# Mutating a minibinder against a hemerythrin-like protein

The target is a hemerythrin-like domain-containing protein from Haematospirillum.

Target sequence: MLEWTEKMSVGSEALDEDHKRLISMLKELNTALKAGSPAETIRDIMVELAAYTDYHFAAEERVLRMARYEGLDEHIEAHNKWRERLSELQTTLEGKADRRSALKLSDFLSDWLIRHILGDDQKFKPAIEALVNRRKAGSGNDGNQSTPES

Starting binder sequence: SRRERLRRELRDLEREFRDLKARVRRRLRRARSGRSRRRIRSTARLQRKYYRARIRRVKRALRQ

All structures and outcomes here are computed predictions rather than measurements, so real binding may differ.

## 1. p.Arg23His and p.Arg60Lys

The mutant combining p.Arg23His and p.Arg60Lys is far inferior by the score to the starting design, which remains the parent, meaning the best design so far. In the parent, binder Arg23 on helix 1 only grazes target Glu149, whereas binder Arg60 on helix 2 forms salt bridges with target Glu40 and Asp44. The mutant cannot be placed reliably on the target. The old contacts make position 60 the likelier cause, but this pair cannot separate the two effects.

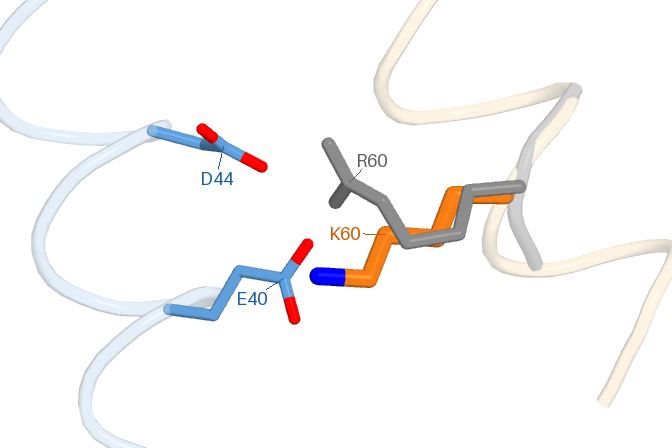
Binder p.Arg60Lys is overlaid on the parent's pose, with the old side chain in gray, the new one in orange, and target Glu40 and Asp44 in blue. Throughout, dashed lines are the polar contacts of just the one model drawn; the description keeps to bonds found in a majority of the models.

## 2. p.Arg23Asn

With p.Arg23Asn, the design is superior by the score and becomes the parent. The binder gives up its faint touch on target Glu149, and Asn23 finds no lasting partner. The pose shifts, however, and helix 2 gains contacts: binder Lys49 and Ala53 settle against target Val47, and binder Arg56 forms a salt bridge with target Asp44. The benefit therefore seems indirect, arising from how helix 2 is seated.

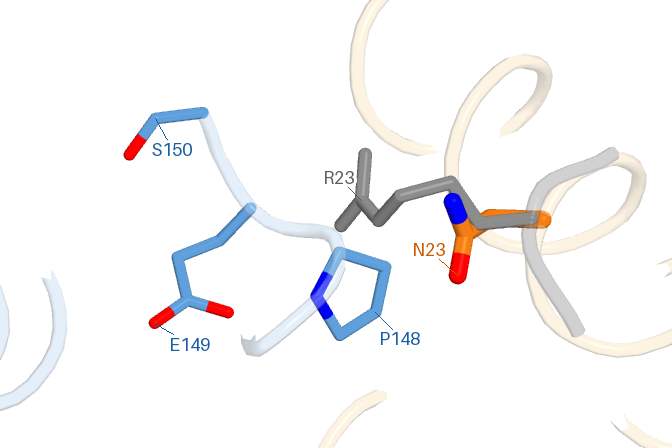
Binder p.Arg23Asn is shown with target Pro148, Glu149 and Ser150.

## 3. p.Gln47Met

The mutation p.Gln47Met is inferior by the score and is not kept. Binder Gln47, on helix 2, rests against target Tyr55. Methionine reaches both Tyr52 and Tyr55 of the target, but with the binder in a different pose. A flexible hydrophobic side chain is a reasonable partner for aromatic rings, yet here the added contact apparently does not make up for the rearrangement.

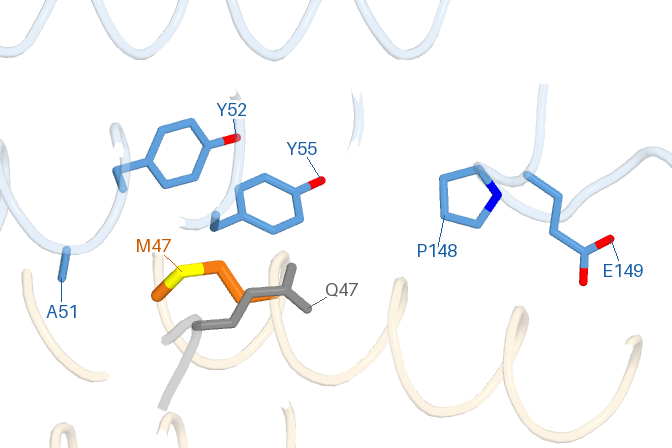
Binder p.Gln47Met appears with target residues including Ala51, Tyr52 and Tyr55.

## 4. p.Arg39Tyr and p.Ala53Gly

Together, p.Arg39Tyr and p.Ala53Gly give a mutant far inferior by the score, so the parent stands. Both sites lie on helix 2, where binder Arg39 sits near the like charge of target Arg62 and binder Ala53 leans on target Val47. In the mutant's shifted pose, Tyr39 only brushes target Arg83 and Gly53 has no stable contact. Binder Arg54 also loses its packing and salt bridge with target Glu48, and binder Arg56 its bridge to target Asp44.

Glycine removes a methyl group and tends to destabilize helices, which could explain the losses nearby. The tyrosine may contribute as well.

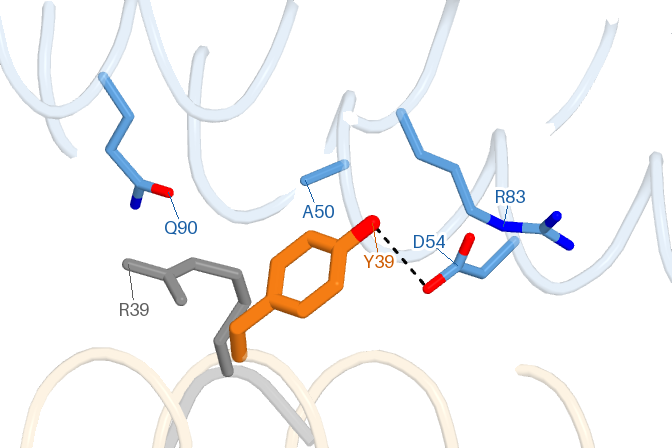
Binder p.Arg39Tyr is shown with target Ala50, Asp54, Arg83 and Gln90, the parent overlaid on the mutant's pose.

## 5. p.Leu46Phe

By the score, p.Leu46Phe is far inferior to the parent, and it is dropped. Binder Leu46, in the middle of helix 2, nestles against target Asp54 and Tyr55. Phenylalanine instead meets target Arg21, in a different pose. Both side chains are hydrophobic, so shape is the likely problem: the larger, rigid ring may not fit where leucine does.

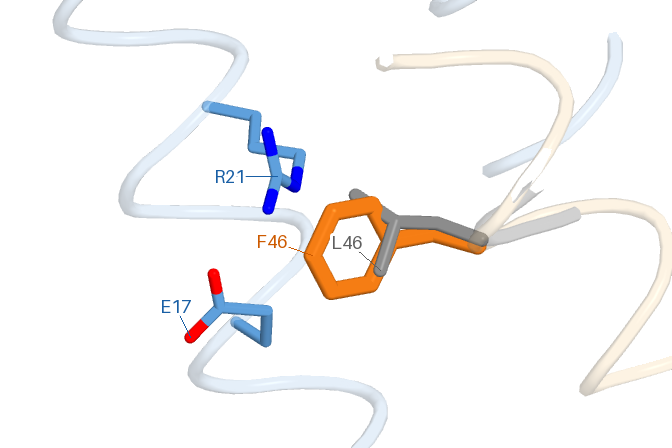
Binder p.Leu46Phe is drawn with target Glu17 and Arg21, the parent superposed on the mutant's pose.

## 6. p.Glu16Lys and p.Thr43Gln

The pair p.Glu16Lys and p.Thr43Gln is superior by the score, and both mutations are carried forward. Binder Glu16, on helix 1, forms a salt bridge with target Arg21 in the starting design but has no persistent contact in the current parent, and neither does the new lysine. On helix 2, binder Gln43 lies against target Tyr55, as threonine does before it. Farther along, binder Arg54 gains a backbone hydrogen bond with target Glu48.

Glutamine reaches farther and suits a helix better than the β-branched threonine, which may help. Neither mutation is tested alone, so the credit stays with the pair.

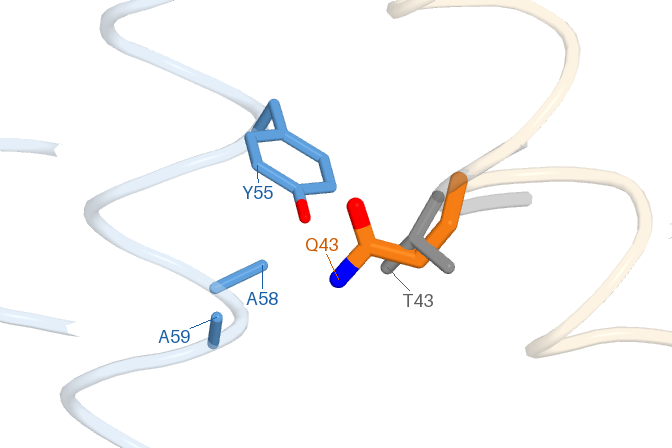
Binder p.Thr43Gln is shown with target Tyr55, Ala58 and Ala59.

## 7. p.Gln47Tyr

Introducing p.Gln47Tyr makes the design inferior by the score, and the parent keeps its glutamine. The binder's new tyrosine preserves the contact with target Tyr55 and adds a hydrogen bond to it, so the contacts do not explain the result. Since methionine is also inferior here, the site may prefer a polar amide to a more hydrophobic group.

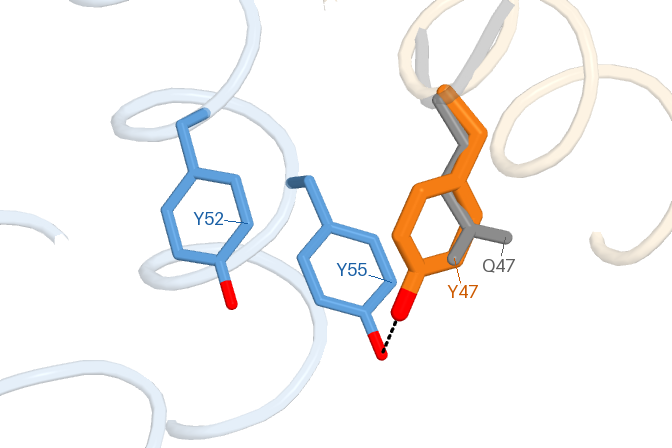
Binder p.Gln47Tyr appears with target Tyr52 and Tyr55.

## 8. p.Arg35Gln

The p.Arg35Gln mutant is roughly level with the parent by the score and does not replace it. Binder position 35 lies early in helix 2, and neither side chain engages the target consistently. This positive charge seems to matter little, presumably because it has no partner.

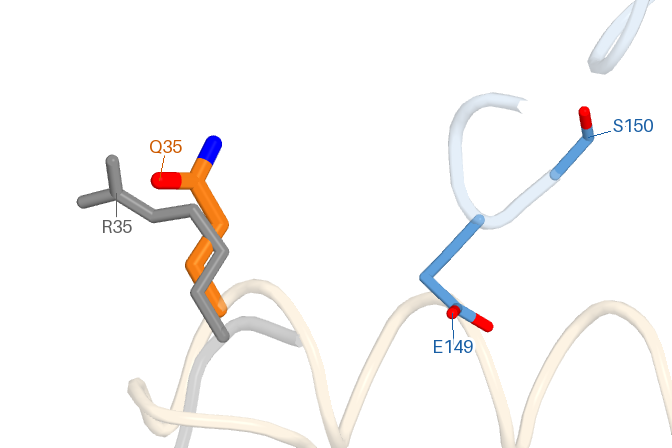
Binder p.Arg35Gln is drawn with target Glu149 and Ser150.

## 9. p.Arg60Lys

On its own, p.Arg60Lys is far inferior by the score, and arginine stays. Binder Arg60 lies along target Glu40 and forms salt bridges with it and with target Asp44. Lysine keeps only the bridge to Asp44. The binder also loses the contact of Ala53 with target Val47, the backbone hydrogen bond between Arg54 and target Glu48, and the bridge from Arg56 to target Asp44.

The charge is unchanged, which points to geometry. Arginine's broad guanidinium group can span neighboring carboxylates more readily than lysine's single amino group. The same effect may underlie mutant 1.

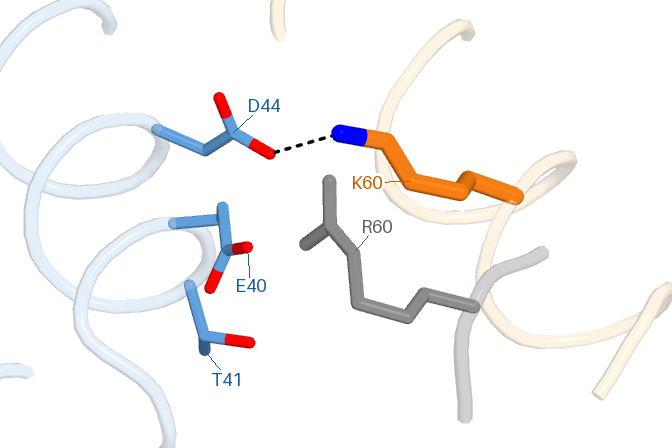
Binder p.Arg60Lys is shown with target Glu40, Thr41 and Asp44.

## 10. p.Arg54Phe

The score places p.Arg54Phe as far inferior, leaving the parent unchanged. Binder Arg54, on helix 2, forms salt bridges with target Glu28 and Glu48, and it also has side-chain packing and a backbone hydrogen bond with Glu48. No dependable pose emerges for the mutant. Phenylalanine supplies bulk without charge or side-chain hydrogen bond donors, probably a poor match for this acidic patch.

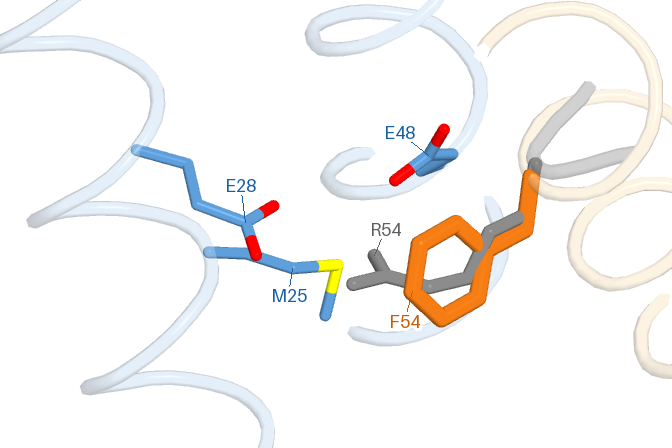
Binder p.Arg54Phe is overlaid on the parent's pose, with target Met25, Glu28 and Glu48.

## 11. p.Ala53Tyr

With p.Ala53Tyr, the design is far inferior by the score and is set aside. The methyl group of binder Ala53 fits against target Val47, whereas the mutant's placement on the target is uncertain. Contact through so short a side chain implies that the helices approach closely, probably leaving no room for a tyrosine ring.

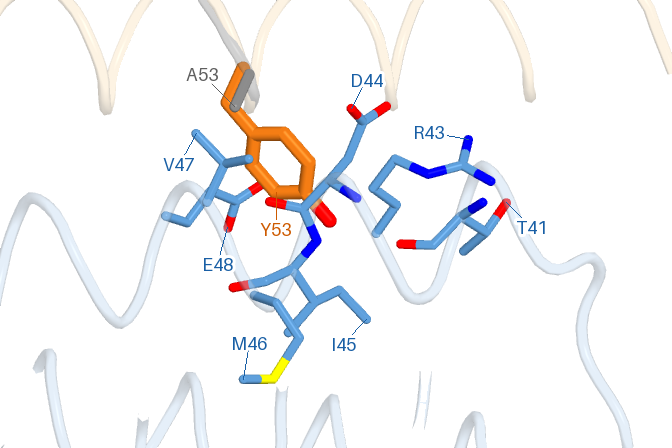
Binder p.Ala53Tyr is superposed on the parent's pose, with target residues including Asp44, Val47 and Glu48.

## 12. p.Arg57Glu

The charge reversal p.Arg57Glu is far inferior by the score and is not adopted. Binder Arg57, on helix 2, pairs with target Glu28 and Glu48 while lying across target Thr41, Asp44 and Ile45. Glutamate holds no stable contact, and the binder takes a different pose. The shorter, negative side chain likely gives up packing and turns attraction into repulsion.

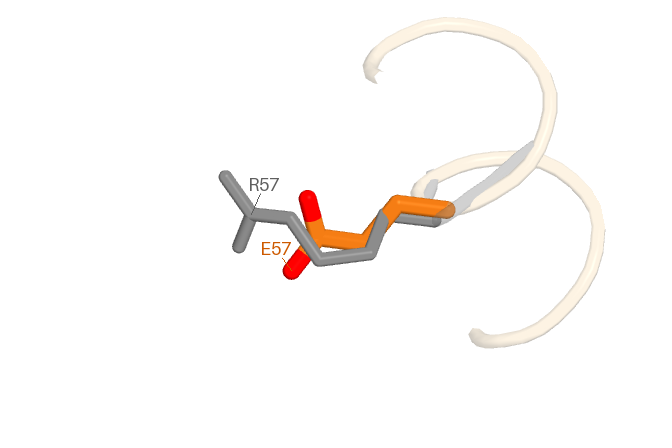
Binder p.Arg57Glu is shown with the parent overlaid on the mutant's pose and no target residue near enough to draw.

## 13. p.Ala53Pro

By the score, p.Ala53Pro is far inferior, so alanine remains. The parent touches target Val47 through this position, but the mutant has no trustworthy pose. Proline is much smaller than tyrosine, and the likelier trouble is the backbone. It lacks the amide hydrogen needed for helical hydrogen bonding and may kink helix 2 right beside binder Arg54.

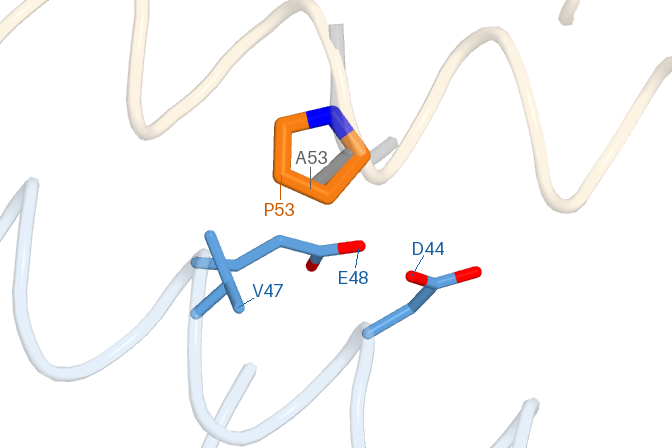
Binder p.Ala53Pro is placed on the parent's pose, with target Asp44, Val47 and Glu48.

## 14. p.Arg39Phe

The p.Arg39Phe mutant is superior by the score and takes over as parent. Binder Arg39 presses against target Arg62, bringing positive charges together. Phenylalanine keeps contact with that residue and adds target Ala58. It plausibly relieves repulsion while covering the alanine's methyl group and part of the arginine side chain.

The similar tyrosine appears here in the far inferior mutant 4, but in an earlier parent and alongside p.Ala53Gly. Whether the glycine, the hydroxyl group or the background makes the difference is unresolved.

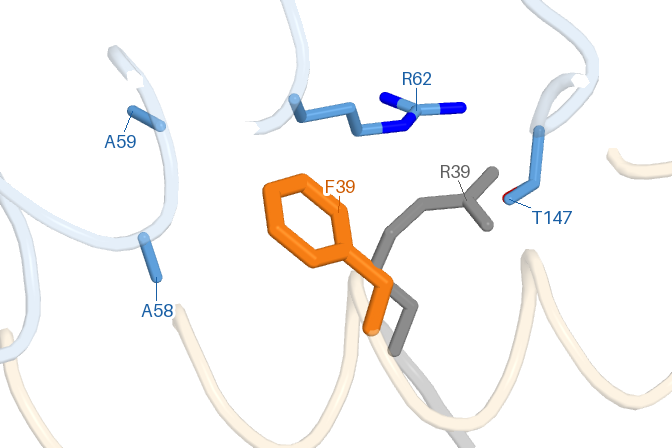
Binder p.Arg39Phe appears with target Ala58, Ala59, Arg62 and Thr147.

## 15. p.Lys49Tyr

Making p.Lys49Tyr leaves the design far inferior by the score, and the parent is retained. Binder Lys49, on helix 2, lies against target Val47 and Ala51 without forming a salt bridge, presumably using its hydrocarbon stem. With tyrosine, the binder has no well-defined position on the target. A rigid ring may be unable to follow this surface as the flexible lysine does.

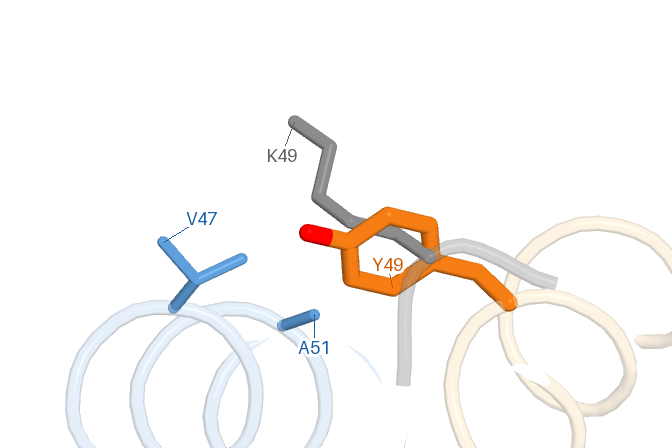
Binder p.Lys49Tyr is drawn with target Val47 and Ala51.

## 16. p.Arg56Met and p.Arg57Met

Combining p.Arg56Met and p.Arg57Met yields a mutant far inferior by the score, and neither mutation is kept. In the parent, binder Arg56 forms a salt bridge with target Asp44, while binder Arg57 bridges target Glu28 and Glu48 and covers target Thr41, Asp44 and Ile45. The mutant's pose cannot be predicted with confidence. Methionine is long and flexible but uncharged, which suggests that packing cannot replace these salt bridges, although each mutation's share is unknown.

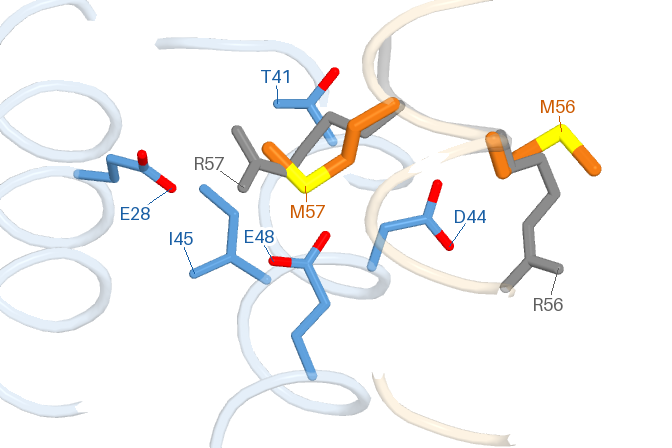
Binder p.Arg56Met and p.Arg57Met are overlaid on the parent's pose, with target Glu28, Thr41, Asp44, Ile45 and Glu48.

## The final design

The best design overall is mutant 14, which carries p.Glu16Lys, p.Arg23Asn, p.Arg39Phe and p.Thr43Gln. It is far superior to the starting design by the score, and its interface is predicted with confidence.

Final binder sequence: SRRERLRRELRDLERKFRDLKANVRRRLRRARSGRSRRFIRSQARLQRKYYRARIRRVKRALRQ

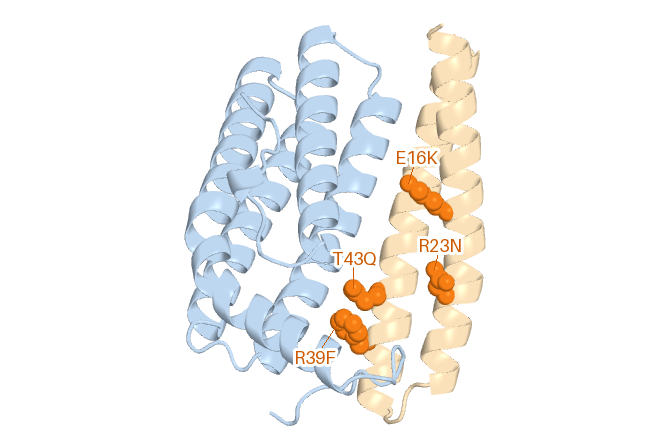
The whole final complex shows the target in pale blue and the binder in pale orange, with side chains that differ from the start as orange spheres.

## What this target wants from a binder

The predictions favor an interface carried by binder helix 2, with arginines facing the target's acidic patch. Binder Arg54 and Arg57 pair with target Glu28 and Glu48, binder Arg60 with target Glu40 and Asp44, and binder Arg56 with target Asp44. Single mutations support arginine at binder positions 54, 57 and 60, and at 60 even lysine falls well short. Position 56 is never changed alone.

In the middle of the helix, they favor side chains that fit closely: binder Ala53 on target Val47, binder Lys49 across target Val47 and Ala51, and binder Leu46 and Gln47 against target Tyr55. Binder Tyr50 contacts target Met25, Glu48 and Tyr52, though no mutant tests it.

Earlier in the helix, they favor phenylalanine over arginine at binder position 39, opposite target Ala58 and Arg62. Binder Gln43 hydrogen bonds to the backbone of target Tyr55 in the final design, but its benefit is not separated from that of Lys16. On helix 1, Asn23 is favored, apparently through its effect on the pose. Binder Lys16 and Arg27 end up near target Arg21 and Arg62, respectively, so some like charges are tolerated.

The predictions disfavor removing or reversing the charges that face the acidic patch, placing aromatic rings at binder positions 46, 47, 49 or 53, and using methionine at 47. They also argue against proline, and possibly glycine, at binder position 53, where a small residue in a regular helix appears to fit best.